# Side-chain swaps in a minibinder against HypA

The target was the archaeal hydrogenase maturation factor HypA.

Target sequence: MHEYSVAKRLFDLALKAALQYGAERVLEVRVVIGELSLVRHEQLAFWFKELSRGTVLEGAELAIEAEPGEIACPACGYRGPISLADDPAYHLALPTLRCPECGARARVVRGRDCVLKSIRIEKSEKNRGARAGPPKAGPSASGPL

Starting binder sequence: NPPPPSKAQFLLHPKPMIRILRIGLKPFEKDPEKTLSNAKDIIEDAEEVLKQAENEKDKRKLKKALKELEKAVKKYEKENQ

A model of the two together, with the target as the first chain:
């Protein structure tokens, strides 16, 4: 999965959330990027910014959290991090991961995904009944009817 | 007042997609494989947006930008074998 496609997926999720909560503007988008995703954070941010132009997401801060990789070995029961020092191709090779304890094929249990964690929004002004209610008073105090 | 966003706001709109298509191969790194892979993913998204586009002016602009990026990808591949 490449940085454009990851950015587009995260953008679509953030936009959907912003619209569901009635955001007028999004102030911050917080994402978790797995170490084993091999996504470069600068490239992700570039595509996210370009996708966001002209939307409620424009100008939002993109806060990137890294998530460490974790594997589970069905052969020997190891569960934990992987050693990057012993296999520099481990990140770049086919999605074949080997257990550091026994060398058998292992499963990724954490750090493969890129996920939307949260958004922080600025909500719409109270303009839905503005033609009926006074502009300066709270809706309950003035009764817009 | 502008109309409220529709459910179509969850998809890339033609204008943002045209802008993305025009960036496509912009050289901000020297990795031809990654540059081409990103451009091909952009082409796939643009094809999906084109299927859903209803405005004929937007469709023509999308088709033009899409064709230009496809041509540039073919040229880039030959030059960076």
């Amino acid at each position: 999965m490449h940085e454009y496609s990851v950015a587009k997926r995260l953008f679509d999720l953030a936009l959907k959330a912003a619209l569901q909560y009635g955001a007028e503007r999004v102030l911050e988008v917080r994402v978790v990027i797995g170490e084993l995703s091999l996504v470069r954070h600068e490239q992700l941010a570039f595509w996210f910014k370009e996708l966001s132009r002209g939307t409620v997401l424009e100008g939002a801060e993109l806060a990137i959290e890294a998530e460490p990789g974790e594997i589970a070995c069905p052969a020997c029961g190891y569960r934990g991090p992987i050693s990057l020092a012993d296999d520099p191709a481990y990140h770049l090779a086919l999605p074949t991961l080997r257990c550091p304890e026994c060398g058998a094929r292992a499963r990724v249990v954490r750090g493969r995904d890129c996920v939307l964690k949260s958004i922080r929004i600025e909500k719409s002004e109270k303009n839905r009944g503005a033609r009926a209610g006074p502009p300066k008073a709270g809706p309950s105090a003035s009764g817009p009817l | 007042n502008p109309p409220p966003p529709s459910k179509a706001q969850f998809l890339l709109h033609p204008k943002p997609m045209i802008r993305i298509l025009r960036i496509g191969l912009k050289p901000f790194e020297k990795d031809p494989e990654k540059t081409l892979s990103n451009a091909k993913d952009i082409i796939e998204d643009a094809e999906e947006v084109l299927k859903q586009a209803e405005n004929e002016k937007d469709k023509r602009k999308l088709k033009k930008a899409l064709k230009e990026l496809e041509k540039a990808v073919k040229k880039y591949e030959k030059e960076n074998q």

Nothing here was measured; structures and binding effects alike are computational predictions.

## Candidate 1: p.Phe10Tyr and p.Phe28Tyr

With p.Phe10Tyr and p.Phe28Tyr, predicted binding seemed about level with the starting design, which remained the parent, the best design so far. Binder loop residue 10 went from grazing target Leu15 to grazing Asp12. In binder helix 1, Phe28 had rested against target Gln43, Phe46 and Trp47; tyrosine kept Gln43 and hydrogen-bonded to target Glu3, perhaps offsetting the lost aromatic packing.

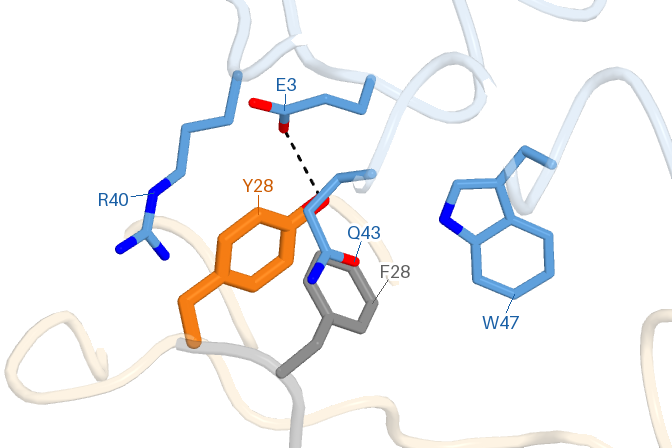
The p.Phe28Tyr swap in the new pose, with the overlaid old side chain gray, the new one orange, and target Glu3, Arg40, Gln43 and Trp47 blue. These views use one predicted model apiece and draw its polar contacts as dashes; the text goes by what most predictions agree on, which may be fewer bonds.

## Candidate 2: p.Ile42Thr

The swap p.Ile42Thr gave a far worse predicted binder. In binder helix 2, Ile42 had packed against target Tyr4 and Trp47. The variant could not be placed reliably, but smaller, polar threonine probably covered those rings poorly.

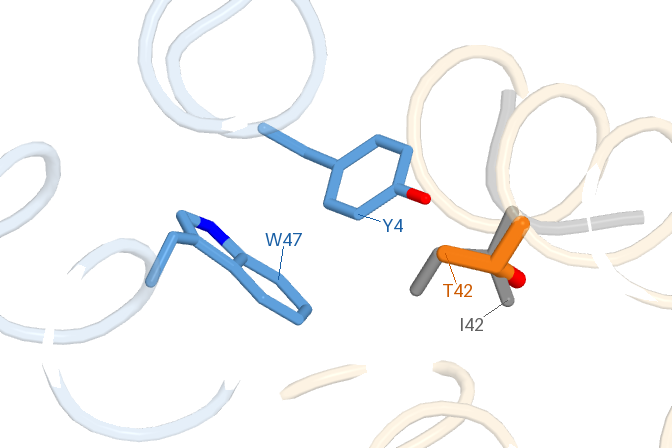
The p.Ile42Thr swap beside target Tyr4 and Trp47.

## Candidate 3: p.Ser37Asp

Modelled against the target, p.Ser37Asp showed a large gain in affinity and became the parent. Like serine, this helix 2 aspartate lay against target His2 and hydrogen-bonded to it. The binder shifted, however: its Phe10 gained a backbone hydrogen bond to target Lys8 and packing against Asp12, while its Asn38 gained a hydrogen bond to the target's Glu3 backbone. A carboxylate may suit the histidine better, though the benefit could equally have come from this reseating.

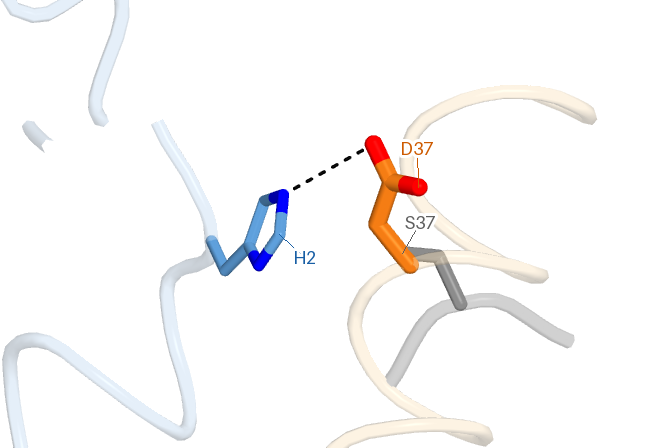
The p.Ser37Asp swap beside target His2.

## Candidate 4: p.Ile20Met and p.Asn38Tyr

Predicted binding with p.Ile20Met and p.Asn38Tyr was far weaker than the parent's. Binder Ile20, in helix 1, had touched target Tyr4, Trp47 and Glu50, and binder Asn38 had hydrogen-bonded to the backbone of target Glu3 and Tyr4. No dependable pose emerged. Tyrosine could hardly reproduce the short amide's geometry, but either swap may have been responsible.

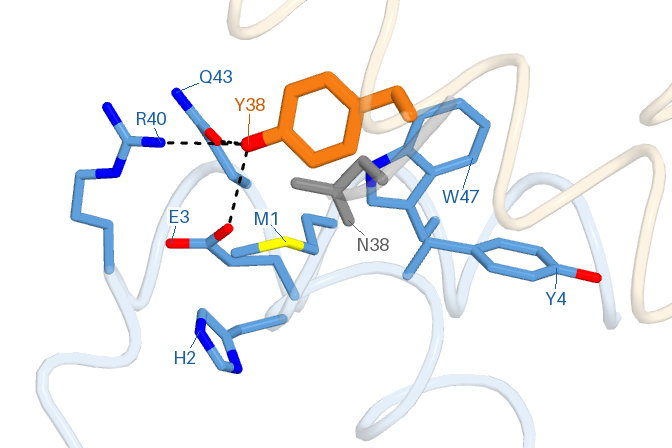
The p.Asn38Tyr swap among target Met1, His2, Glu3, Tyr4, Arg40, Gln43 and Trp47.

## Candidate 5: p.Ile20Tyr and p.Phe28Asn

Together, p.Ile20Tyr and p.Phe28Asn made a far worse predicted binder. Both original side chains had leaned on target Trp47. The new placement was uncertain, so crowding by tyrosine and lost hydrophobic cover from asparagine were only plausible explanations.

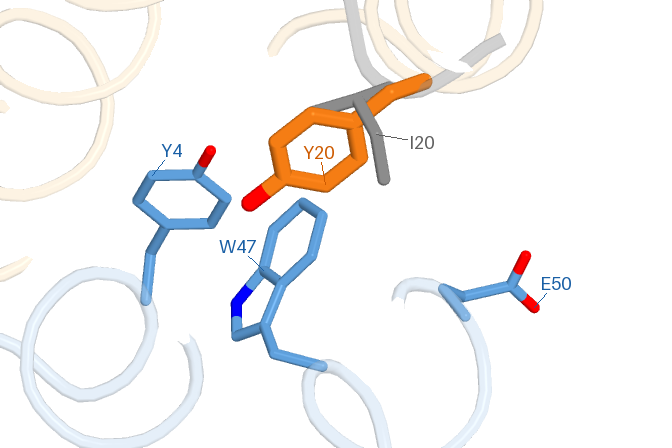
The p.Ile20Tyr swap overlaid on the parent's pose, with target Tyr4, Trp47 and Glu50.

## Candidate 6: p.Pro5Tyr

The p.Pro5Tyr variant showed a loss in computed affinity. Binder Pro5, in a loop, had no persistent partner. Tyrosine reached target Leu13, but the binder moved and its Asn38 lost a hydrogen bond to target Glu3. The added contact apparently did not repay that disturbance.

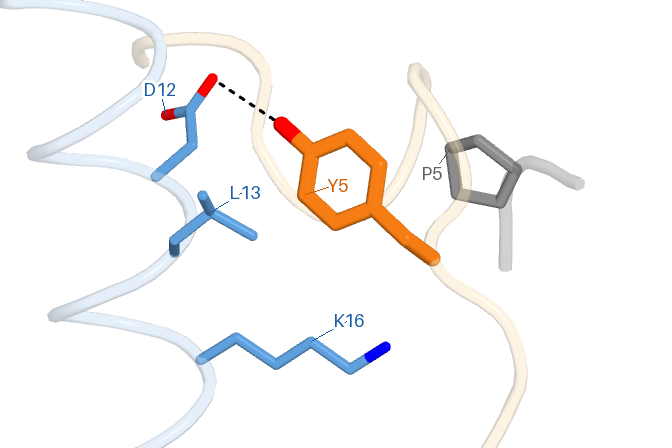
The p.Pro5Tyr swap near target Asp12, Leu13 and Lys16, with the parent overlaid on the new pose.

## Candidate 7: p.Phe28Arg and p.Asp45Val

With p.Phe28Arg and p.Asp45Val, expected binding fell far below the parent's. Binder Phe28 had contacted target Gln43 and Trp47, while Asp45, in binder helix 2, had hydrogen-bonded to target Tyr4. Valine's side chain cannot make that bond, and arginine replaced a hydrophobic ring with a charge. Either might have mattered; there was no trustworthy pose to inspect.

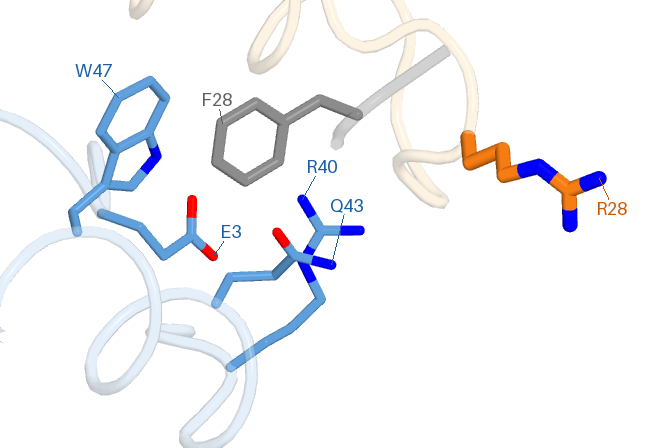
The p.Phe28Arg swap overlaid on the parent's pose, with target Glu3, Arg40, Gln43 and Trp47.

## Candidate 8: p.Asn38Phe and p.Ile42Ser

Pairing p.Asn38Phe with p.Ile42Ser produced a much poorer predicted binder. Both parent residues had packed against target Tyr4, and the variant found no convincing placement. Losing the amide's hydrogen bonds and the isoleucine's bulk would fit the earlier results at these positions, though their shares could not be separated.

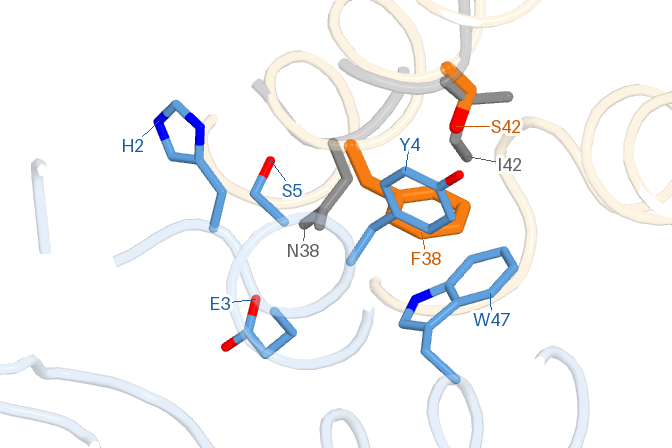
The p.Asn38Phe and p.Ile42Ser swaps overlaid on the parent's pose, with target His2, Glu3, Tyr4, Ser5 and Trp47.

## Candidate 9: p.Gly24Lys and p.Phe28Asp

Modelled against HypA, p.Gly24Lys with p.Phe28Asp brought a large loss in affinity. In binder helix 1, Gly24 had just brushed target Trp47, which binder Phe28 also covered. The new contacts were unresolved, but lysine may have lacked room, and charged groups probably suited that aromatic surface badly.

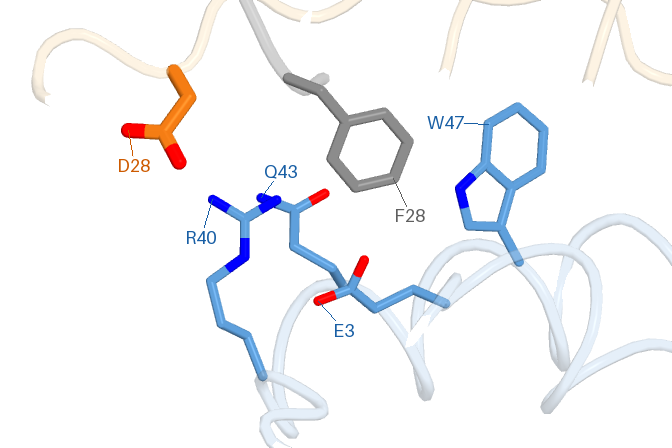
The p.Phe28Asp swap overlaid on the parent's pose, with target Glu3, Arg40, Gln43 and Trp47.

## Candidate 10: p.Met17Ile

Predicted binding for p.Met17Ile was far weaker than for the parent. Both side chains only skimmed target Tyr4, so local contacts did not explain it. The pose shifted, and binder Phe10 lost its hold on target Lys8, Asp12 and Lys16. A β-branched residue in helix 1 may have displaced the preceding loop.

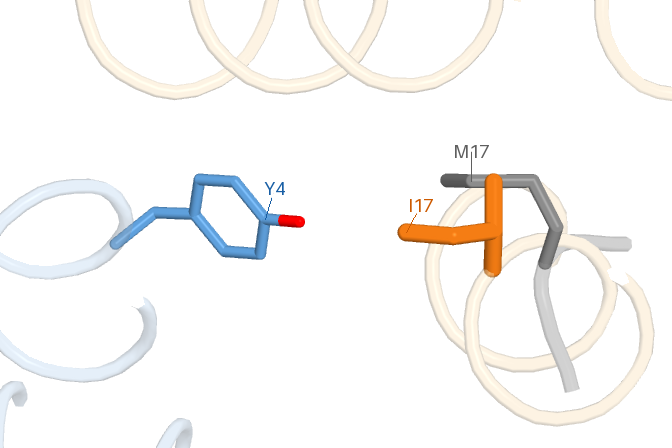
The p.Met17Ile swap beside target Tyr4.

## Candidate 11: p.Phe10Tyr and p.Leu12Thr

The loop swaps p.Phe10Tyr and p.Leu12Thr gave a far worse predicted binder. Binder Leu12 had nestled against target Lys8 and Leu51, whereas threonine found no lasting contact. As the pose moved, binder residue 10 left target Lys8, Asp12 and Lys16 for Leu15 and Leu19, and binder Asp45 met target Lys8. Losing leucine was a plausible cause, although tyrosine had been tolerated only in another pairing, before Phe10 engaged fully.

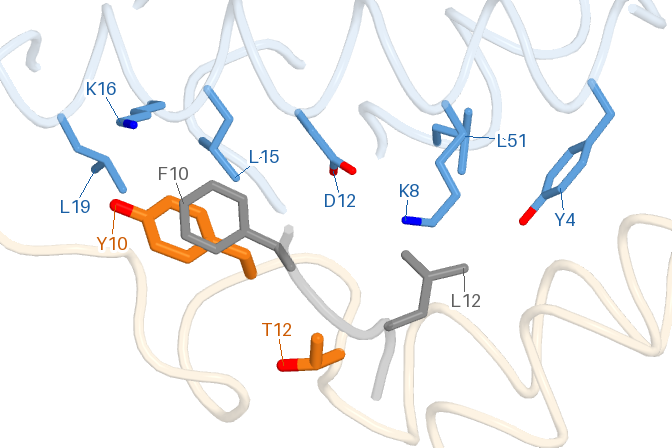
The p.Phe10Tyr and p.Leu12Thr swaps with target Tyr4, Lys8, Asp12, Leu15, Lys16, Leu19 and Leu51.

## Candidate 12: p.Arg19Pro

The p.Arg19Pro variant showed a large loss in computed affinity. Binder Arg19 had formed a salt bridge with target Glu50 and hydrogen-bonded to its backbone, despite lying against the like-charged target Arg53. No reliable pose remained. Proline cannot supply those bonds and probably also distorted helix 1.

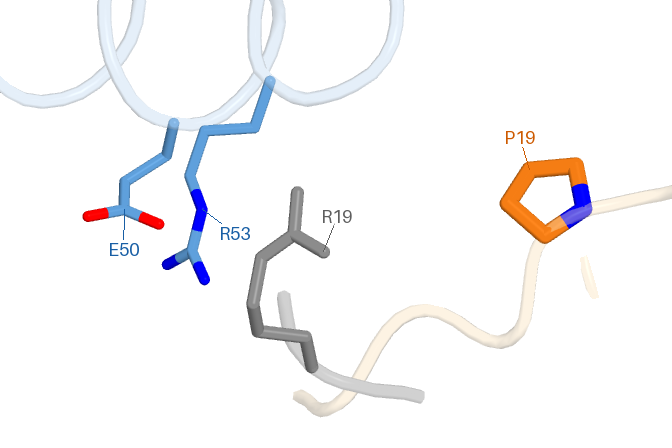
The p.Arg19Pro swap overlaid on the parent's pose, with target Glu50 and Arg53.

## Candidate 13: p.Glu33Lys and p.Lys34Ser

With p.Glu33Lys and p.Lys34Ser, predicted binding was stronger than the parent's, and both helix 2 swaps were carried forward. Binder residue 33 had no stable target partner before or after. Binder Lys34 had bridged to the charge of target Glu3 and hydrogen-bonded to the Leu38 backbone; serine instead bonded to target Gln43. The lysine had sat near target Arg40 in the starting design, so relief of repulsion may have outweighed the lost salt bridge, but neither swap was tested alone.

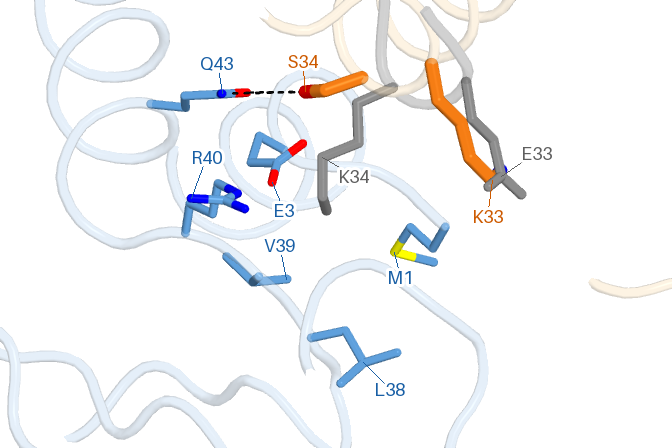
The p.Glu33Lys and p.Lys34Ser swaps with target Met1, Glu3, Leu38, Val39, Arg40 and Gln43.

## Candidate 14: p.Pro3Asn and p.Ser34Met

Adding p.Pro3Asn and p.Ser34Met made a better predicted binder, which became the parent. Binder loop residue 3 still had no regular contact. Binder Met34 gave up serine's bond to target Gln43, packed against target Met1 and Arg40, and made a backbone hydrogen bond to that arginine.

In the shifted pose, binder Asp37 gained packing and a hydrogen bond with target Met1, and binder Asp41 settled against target Tyr4. Binder Pro27 and Phe28 lost their packing against target Phe46, and Phe28 also drew away from target Gln43. Methionine's flexible, nonpolar chain may have favored seating toward the target's N-terminus, though its effect was not isolated.

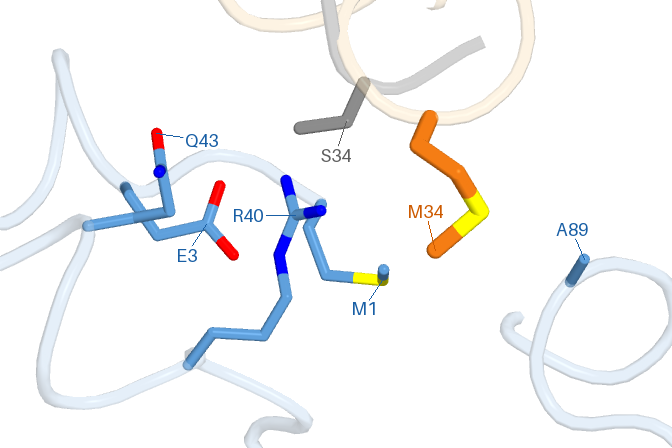
The p.Ser34Met swap with target Met1, Glu3, Arg40, Gln43 and Ala89.

## Candidate 15: p.Ile23Leu and p.Asp41Ala

Modelled against the target, p.Ile23Leu with p.Asp41Ala lost affinity. In binder helix 1, leucine kept isoleucine's contacts with target Trp47 and Glu50 but missed Phe46. In helix 2, alanine still touched target Tyr4 but lacked aspartate's hydrogen bonds to His2 and Ser5. Binder Met34 and Asp37 also lost their bonds to target Arg40 and Met1, suggesting that these polar contacts supported one another.

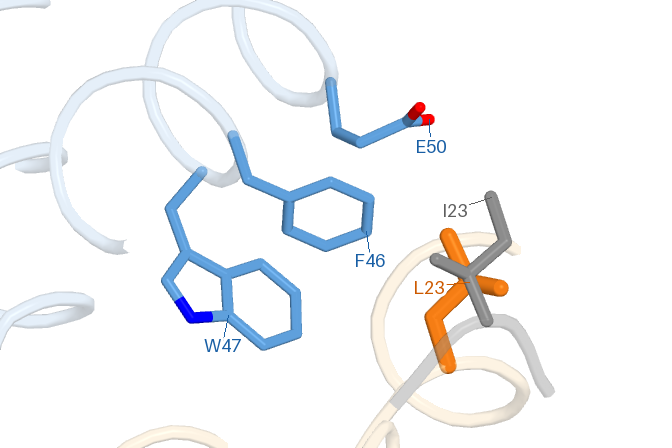
The p.Ile23Leu swap beside target Phe46, Trp47 and Glu50.

## Candidate 16: p.Asn3Ile and p.Leu12Gln

Expected binding with p.Asn3Ile and p.Leu12Gln was lower than the parent's. Binder residue 3 stayed unengaged, while glutamine lost leucine's packing against target Lys8 and Leu51. The binder shifted, its Asp45 meeting target Lys8 as its Phe10 lost contacts with target Lys8, Asp12 and Lys16. As with threonine, a polar replacement seemed to unseat the loop.

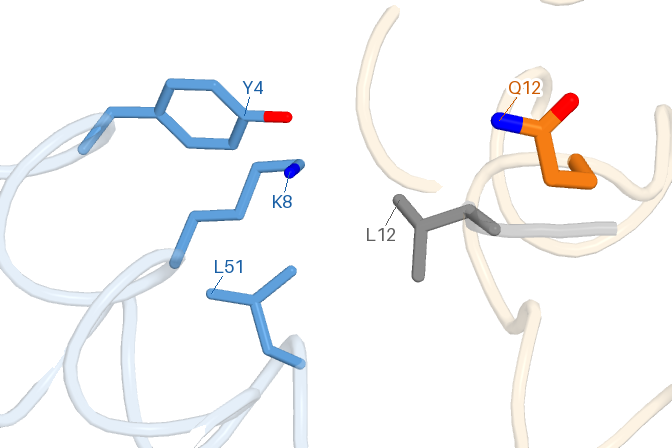
The p.Leu12Gln swap beside target Tyr4, Lys8 and Leu51.

## Candidate 17: p.Leu12Lys and p.Ile20Met

Combining p.Leu12Lys and p.Ile20Met gave a far worse predicted binder. Methionine retained isoleucine's target partners, Tyr4, Trp47, Glu50 and Leu51, but lysine made no lasting contact, perhaps repelled by target Lys8. Binder Phe10 slid from its previous partners to target Phe11 and Thr55, and binder Leu11 met target Lys8. This pointed to the loop, without clearing methionine, which had also appeared in an earlier loss.

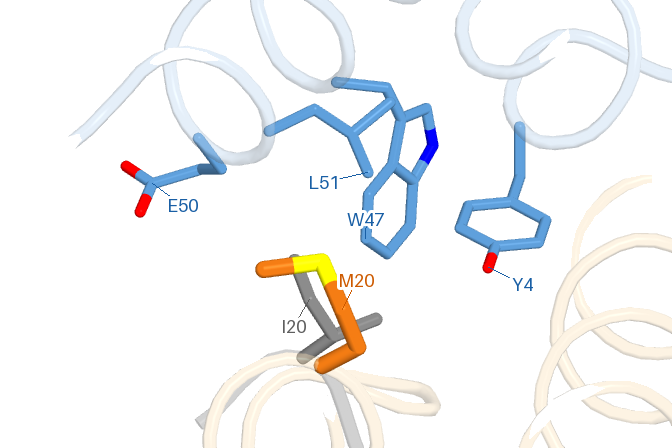
The p.Ile20Met swap with target Tyr4, Trp47, Glu50 and Leu51.

## The design with p.Pro3Asn, p.Glu33Lys, p.Lys34Met and p.Ser37Asp

Candidate 14 was the best overall, with a confidently modelled interface and far better predicted binding than the start.

Final binder sequence: NPNPPSKAQFLLHPKPMIRILRIGLKPFEKDPKMTLDNAKDIIEDAEEVLKQAENEKDKRKLKKALKELEKAVKKYEKENQ

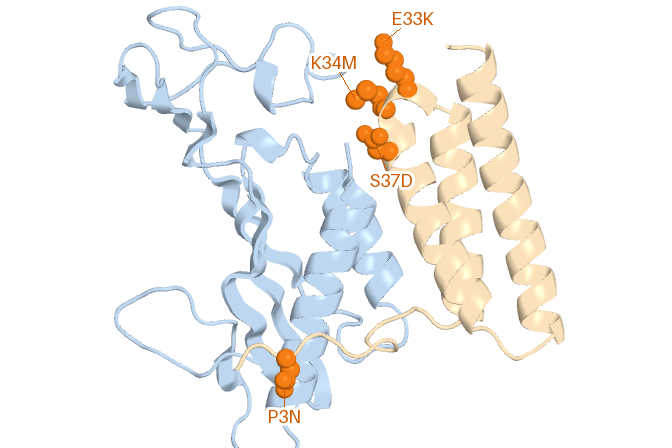
The whole final complex, with the target pale blue, the binder pale orange and side chains that differ from the start as orange spheres.

## What the predictions favored

Along binder helix 2, the predictions favored short hydrogen-bonding side chains, Asp37, Asn38, Asp41 and Asp45, facing target Met1 through Ser5. Of the retained swaps, only aspartate at 37 was isolated as a gain. Methionine at binder position 34 appeared to suit target Met1 and Arg40.

The target patch of Tyr4, Phe46, Trp47 and Leu51 was best served by aliphatic binder residues, Ile20, Ile23 and Ile42, with binder Arg19 pairing with target Glu50 alongside. In the binder loop, hydrophobic Leu12 against target Lys8 and Leu51 seemed to help hold the binder's aromatic Phe10 in place.

The predictions argued against small polar residues at binder position 42, proline at 19, isoleucine at 17 and tyrosine at 5. Paired swaps also cautioned against polar or charged residues at 12, aromatics at 38, and charges at 24 or 28. A new contact was no assurance of stronger predicted binding when it came at the expense of the loop's seating or the hydrogen bonds to the target's N-terminus.